# Refining a minibinder against an Amycolatopsis PE family protein

The target is a PE family protein from Amycolatopsis, or possibly one domain of it. Its binding site is a largely helical surface of leucine, valine and alanine side chains, with a phenylalanine and several charged residues.

Target sequence: MSDTQCYYGQMRGRARQLVSKLDDAMNDLVLVEAAVEEVLRADMDNPGELSTTDGADLRQFLDSAQLAVRAAERIANEHVRDVERAMQRLGLMPEKVSA

Starting binder sequence: DDDELEELLEELFEAFINLFRYILKLIKKIKNPKLRKRALKRARKWDDSFGDNLIDIFDEAYEDDDDGKDRRESYKKTIKKIFEEFDEALDEID

All structures and binding effects here are computational predictions, with no experimental measurement behind them.

Binder helix 1 runs along the target from I75 to D54, while helix 2 follows the stretch from target A42 to Q17. Each design modifies the template, the best sequence so far, which is initially the starting binder. Changes always refer to binder residues.

## Design 1: L19Y + E60R

L19 in helix 1 rests against target F61 and L62, and E60 in helix 2 touches target Q17. According to the prediction, this variant binds worse than the template, which is kept. It cannot be placed reliably on the target. Tyrosine may crowd the nonpolar site, but the arginine could also be responsible.

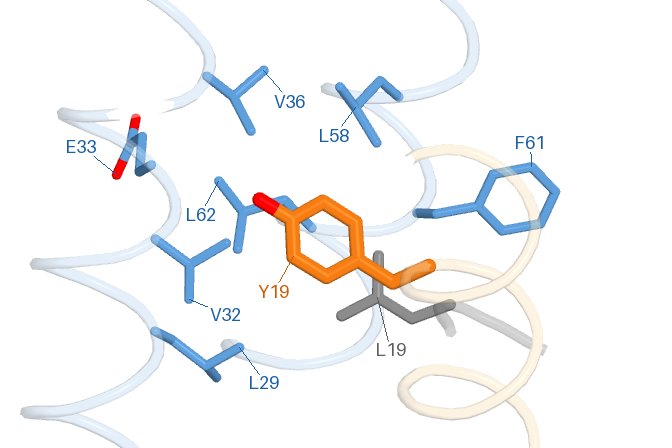
L19Y near target V32, F61 and L62, with the old side chain gray, the new one orange and target residues blue. These views use one predicted model apiece and draw its polar contacts as dashes; the text goes by what most predictions agree on, which may be fewer bonds.

## Design 2: N18H + L35A

N18 in helix 1 grazes target F61, and L35 in helix 2 meets target A42. For predicted binding, the pair is inconsequential and is not adopted. H18 finds no lasting partner, while A35 still reaches target A42, suggesting that this contact needs little bulk.

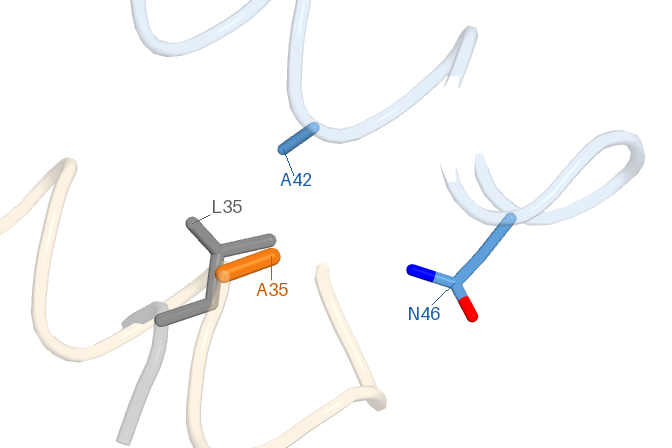
L35A near target A42 and N46, with the old binder laid onto the new pose.

## Design 3: L12Y + L26V

In helix 1, L12 contacts target A68 and V69, and L26 contacts target D54 and L58. Per the model, the pair greatly boosts affinity, and this design becomes the template.

Y12 spans target A25, A65 and V69, while V26 adds target L50 to its predecessor's partners. Binder Y22 gains a hydrogen bond to target D54, although binder F16 loses target L29 and V69. The larger ring plausibly bridges the target's helices while valine fits compactly by the loop, but their contributions cannot be separated.

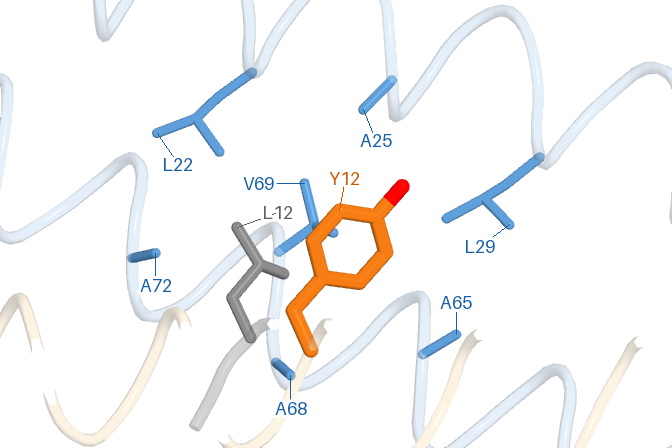
L12Y among target A25, A65, A68 and V69.

## Design 4: L9F + R42K

L9 in helix 1 only brushes target L22 and A72. R42 in helix 2 touches target A35 and forms a salt bridge with target E38. Interaction is predicted to be disfavoured, so the template stands. K42 keeps both contacts and F9 presses against target L18, L22 and A72, while binder E63 loses its salt bridge to target R14. With other contacts also gained, the cause is unclear.

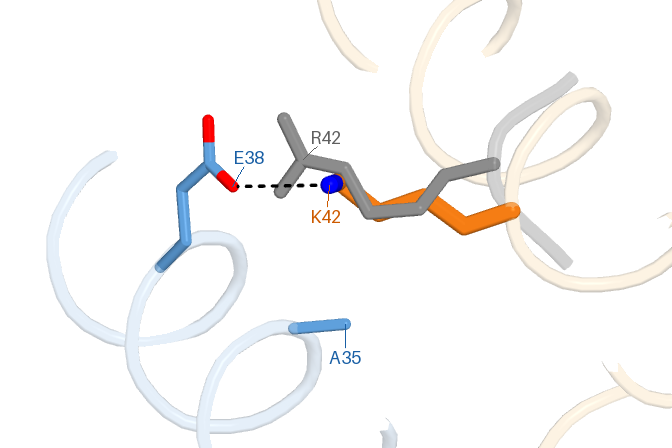
R42K beside target A35 and E38.

## Design 5: E4F + N18F

In helix 1, E4 lies against target I75 and N18 against target F61. The prediction has this variant binding far worse than the template, and it is discarded. No dependable arrangement emerges to explain why, but a hydrophobic neighbour is evidently no guarantee that an aromatic ring will help.

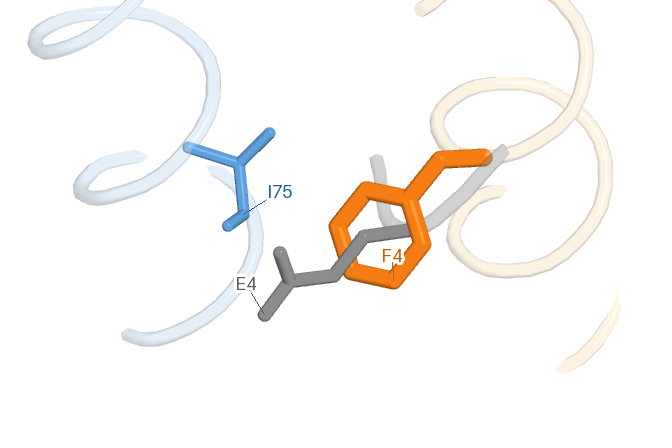
E4F beside target I75.

## Design 6: F50R + I57N

In helix 2, F50 covers target D28, L29 and V32, and I57 covers target L18, K21 and L22. For modelled binding, the pair makes little difference and is not kept. R50 forms a salt bridge with target D28, and N57 retains only target K21. The charge pair and new helix 1 contacts with target V32 and V39 may offset the lost packing.

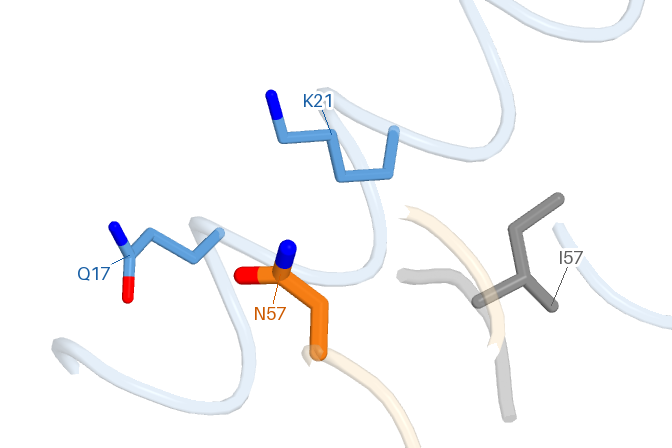
I57N near target Q17 and K21, with the old binder laid onto the new pose.

## Design 7: L5K + Y12F

L5, early in helix 1, touches target A72, and Y12 touches target A25, A65 and V69. Per the model, the pair sharply lowers affinity and is dropped. The binding geometry is uncertain. Placing a charge on a nonpolar patch, removing the tyrosine hydroxyl, or both could be costly.

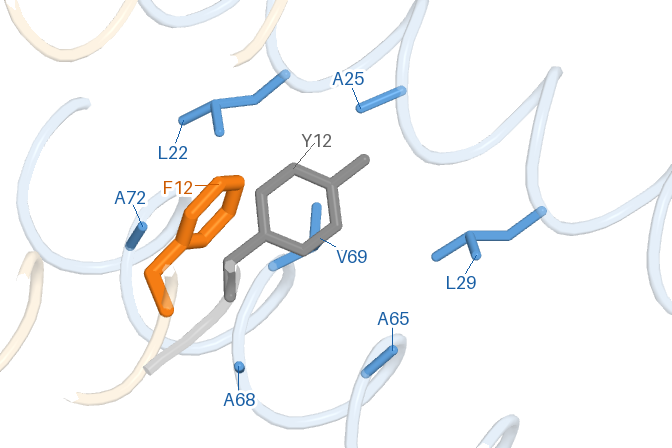
Y12F among target A25, A65 and V69.

## Design 8: L5K + V26S

L5 meets target A72, and V26 meets target L50, D54 and L58. Interaction is expected to be strongly disfavoured, leaving the template in place. The complex cannot be modelled with confidence. Suspicion falls on the recurring L5K, though serine also removes nonpolar surface from beside the target's leucines.

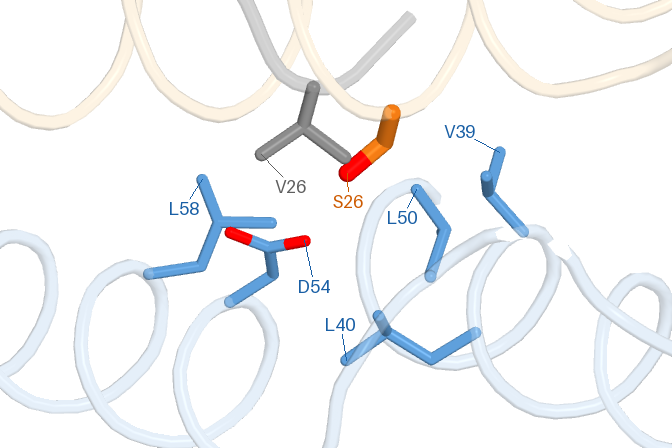
V26S near target L50, D54 and L58, with the variant laid onto the template's pose.

## Design 9: Y12W + L19E

Y12 sits against target A25, A65 and V69, and L19 against target F61 and L62. According to the prediction, the variant binds far worse, and it is set aside. Its placement is unresolved. Tryptophan may be too large, and burying glutamate among hydrophobic groups is generally costly.

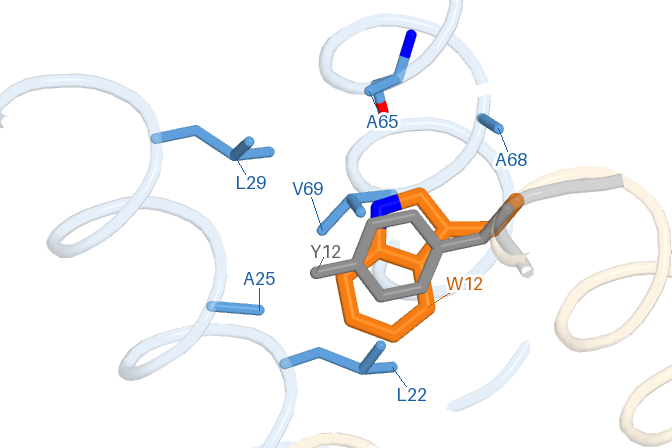
Y12W near target A25, A65 and V69, with the variant laid onto the template's pose.

## Design 10: L19M + I23E

L19 contacts target F61 and L62, and I23, a helical turn away, contacts target V36 and L58. For computed binding, the pair is very harmful and is rejected. No reliable complex results. A carboxylate in nonpolar surroundings is a plausible cause, although methionine is not cleared.

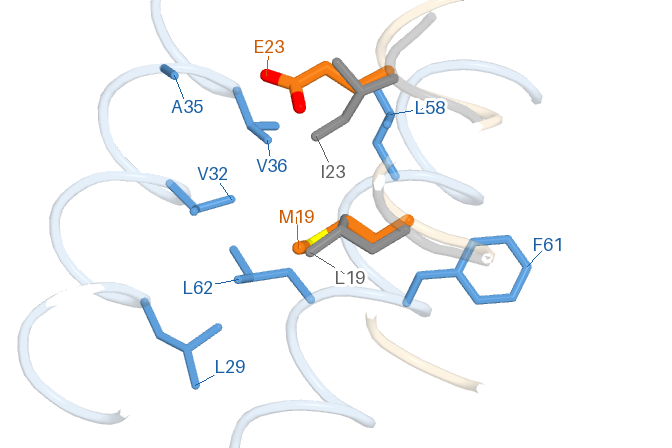
L19M + I23E near target V36, L58, F61 and L62.

## Design 11: L8V + L9F

L8 in helix 1 lies on target A71, A72 and I75, while L9 skims target L22 and A72. Per the model, the pair probably lowers affinity, so the template stays. V8 keeps the same partners and F9 again engages target L18, L22 and A72. Binder L5 loses target A72 and binder E63 loses target R14, suggesting that the ring disturbs the surrounding fit.

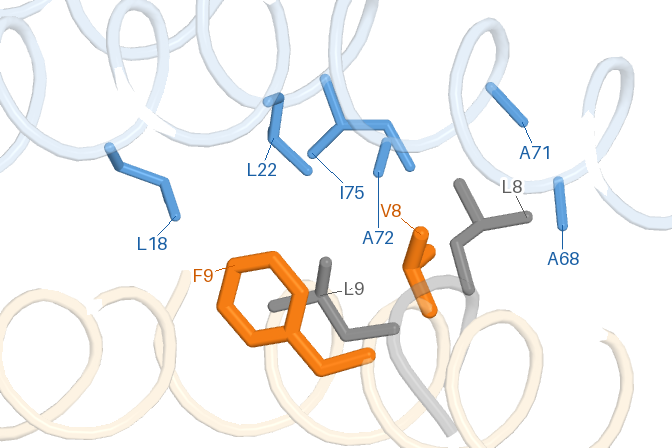
L8V + L9F near target L18, L22, A71, A72 and I75.

## Design 12: L9F + K29R

L9 lightly touches target L22 and A72. K29, at the end of helix 1, contacts target L50 and pairs with target D54. Interaction is predicted to be disfavoured, and neither change is kept. R29 preserves the salt bridge, but binder Y22 loses its hydrogen bonds to target D54 and D57. L9F has now fared worse with three different partners, which implicates it without isolating it.

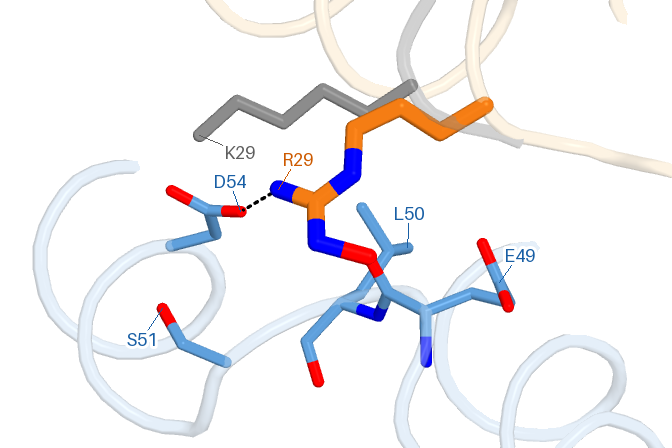
K29R near target E49, L50 and D54.

## Design 13: L19N + I57R

L19 faces target F61 and L62, and I57 faces target L18, K21 and L22. The variant is predicted to bind far worse than the template and is discarded. Its position on the target is uncertain. Asparagine may leave polar groups unsatisfied at a nonpolar site, and arginine may repel target K21.

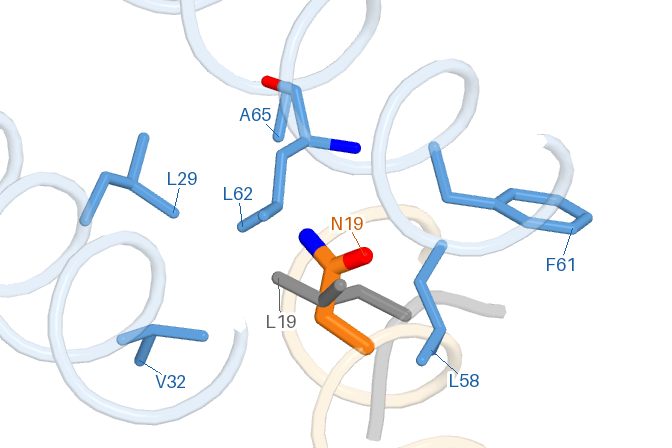
L19N near target L58, F61 and L62.

## Design 14: R42Y + F50R

R42 touches target A35 and pairs with target E38, while F50 covers target D28, L29 and V32. For predicted binding, the combination is harmful and is not adopted. Y42 lies against target A34, A35 and E38 without a salt bridge, and R50 again pairs with target D28. Since F50R was tolerated alongside I57N, losing R42 may be the greater cost, even though binder R38 now pairs with target E38.

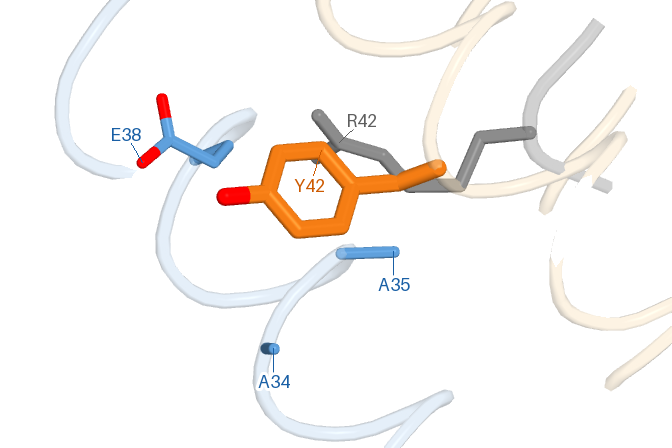
R42Y beside target A34, A35 and E38.

## Design 15: L8N + E60L

L8 contacts target A71, A72 and I75, and E60 contacts target Q17 and L18. Per the model, the pair greatly boosts affinity, and this design becomes the template.

N8 keeps target A71 and A72, and binder L9 settles against target A72. L60 retains target Q17 and L18 and adds a backbone hydrogen bond to target R14. That arginine loses its salt bridge with binder E63 and lies near the like charge of binder R72. Leucine may suit target L18 well enough to outweigh these costs, but asparagine could share the credit.

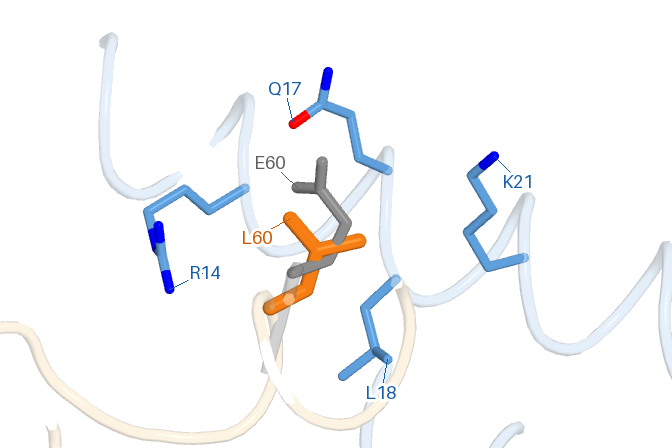
E60L near target R14, Q17, L18 and K21.

## Design 16: L5F + A61K

L5 now touches target L18, A72 and I75, while A61 in helix 2 grazes target L18. Interaction is expected to be disfavoured, so the template holds. F5 adds target L22, K61 has no consistent partner, and binder L9 and Y62 lose their contacts with target A72 and R14, respectively. The ring may displace its neighbour, though lysine could also contribute.

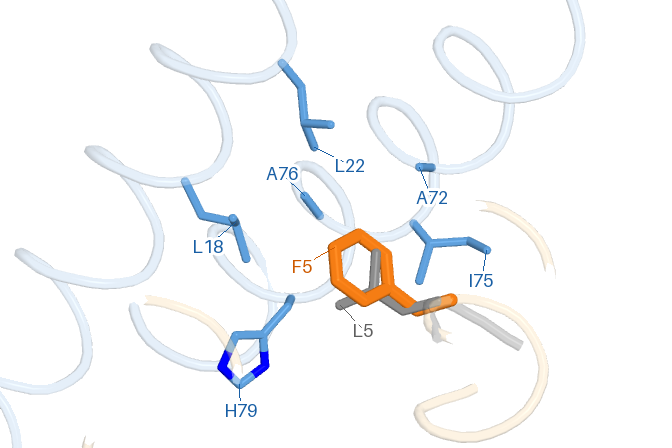
L5F among target L18, L22, A72 and I75.

## Design 17: S49T + D56E

In helix 2, S49 brushes target D28, and D56 forms a salt bridge with target K21. According to the prediction, the variant binds much like the template, which is retained. T49 remains peripheral and E56 keeps the bridge, as might be expected of conservative changes.

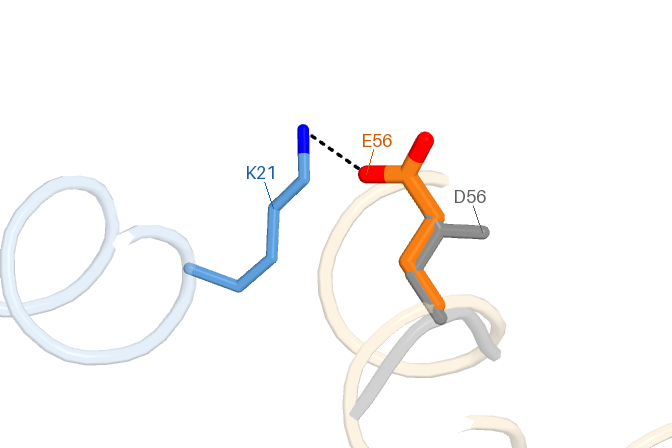
D56E beside target K21.

## Design 18: V26I + E63A

V26 contacts target L50 and L58, while loop residue E63 now lacks a stable target partner. For modelled binding, the pair is inconsequential and is not carried forward. I26 adds target D54 and A63 just reaches target R14, but binder L60 and Y62 lose their backbone hydrogen bonds to that arginine. Gains and losses may cancel.

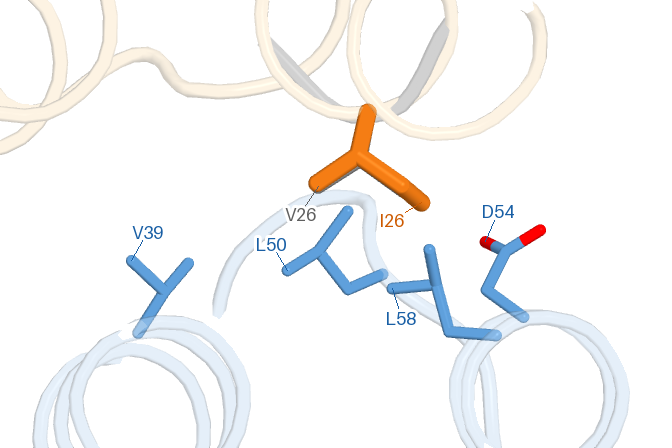
V26I near target V39, L50, D54 and L58.

## Design 19: L19A + N53R

L19 rests on target F61 and L62, and N53 in helix 2 hydrogen-bonds to the backbone of target K21. Per the model, the pair probably leaves affinity about the same, and the template stands. A19 keeps both partners, while R53 touches target D24 and A25 and pairs with target D28. A small nonpolar residue may suffice at position 19, or the new salt bridge may mask a loss.

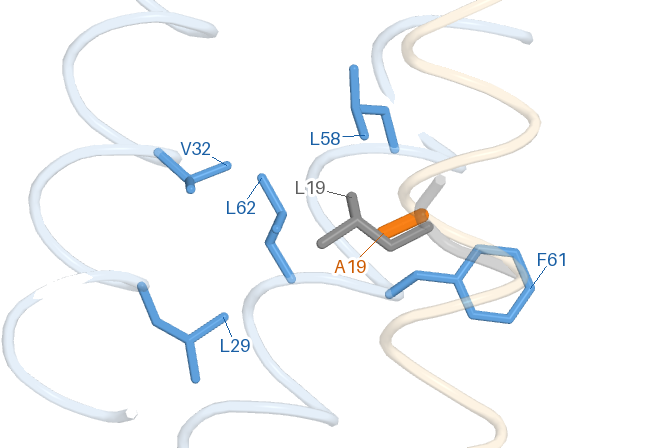
L19A near target L58, F61 and L62.

## The final design

The best design is Design 15, which carries L8N + L12Y + L26V + E60L. It is predicted to bind far better than the starting binder, with a confidently modelled interface.

Final binder sequence: DDDELEENLEEYFEAFINLFRYILKVIKKIKNPKLRKRALKRARKWDDSFGDNLIDIFDLAYEDDDDGKDRRESYKKTIKKIFEEFDEALDEID

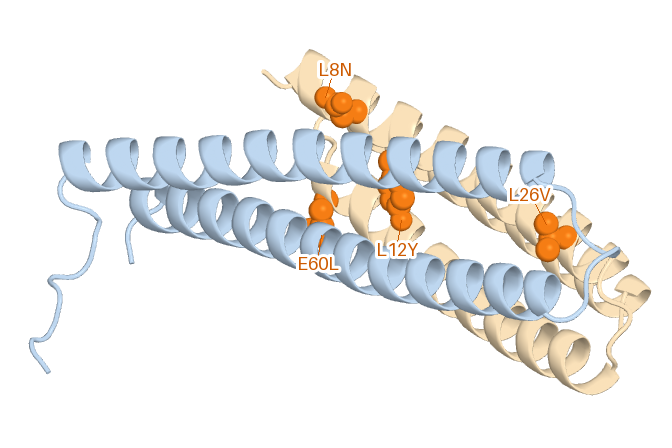
The final complex, with the target pale blue, the binder pale orange and side chains that differ from the start as orange spheres.

## What this target wants from a binder

The predictions favour a closely fitted, mostly nonpolar face on binder helix 1: tyrosine at 12 across target A25, A65 and V69, leucine or perhaps alanine at 19 against target F61 and L62, and valine or isoleucine at 26 by target L50 and L58. They also favour asparagine at 8 together with leucine at 60, the latter beside target L18. Because changes come in pairs, preferences at single positions remain inferences.

Polar contacts frame this packing. Binder Y22 hydrogen-bonds to target D57, binder K29 pairs with target D54, binder R38 and R42 pair with target E38, and either acidic residue at 56 serves target K21. Binder W46, never varied, covers target V32 and A35.

The predictions argue against charged or strongly polar residues at binder positions 5, 19 and 23, and against adding aromatic bulk at 4, 5, 9, 18, 19 or 42. On this surface, matching side-chain size and polarity appears to matter more than adding contacts.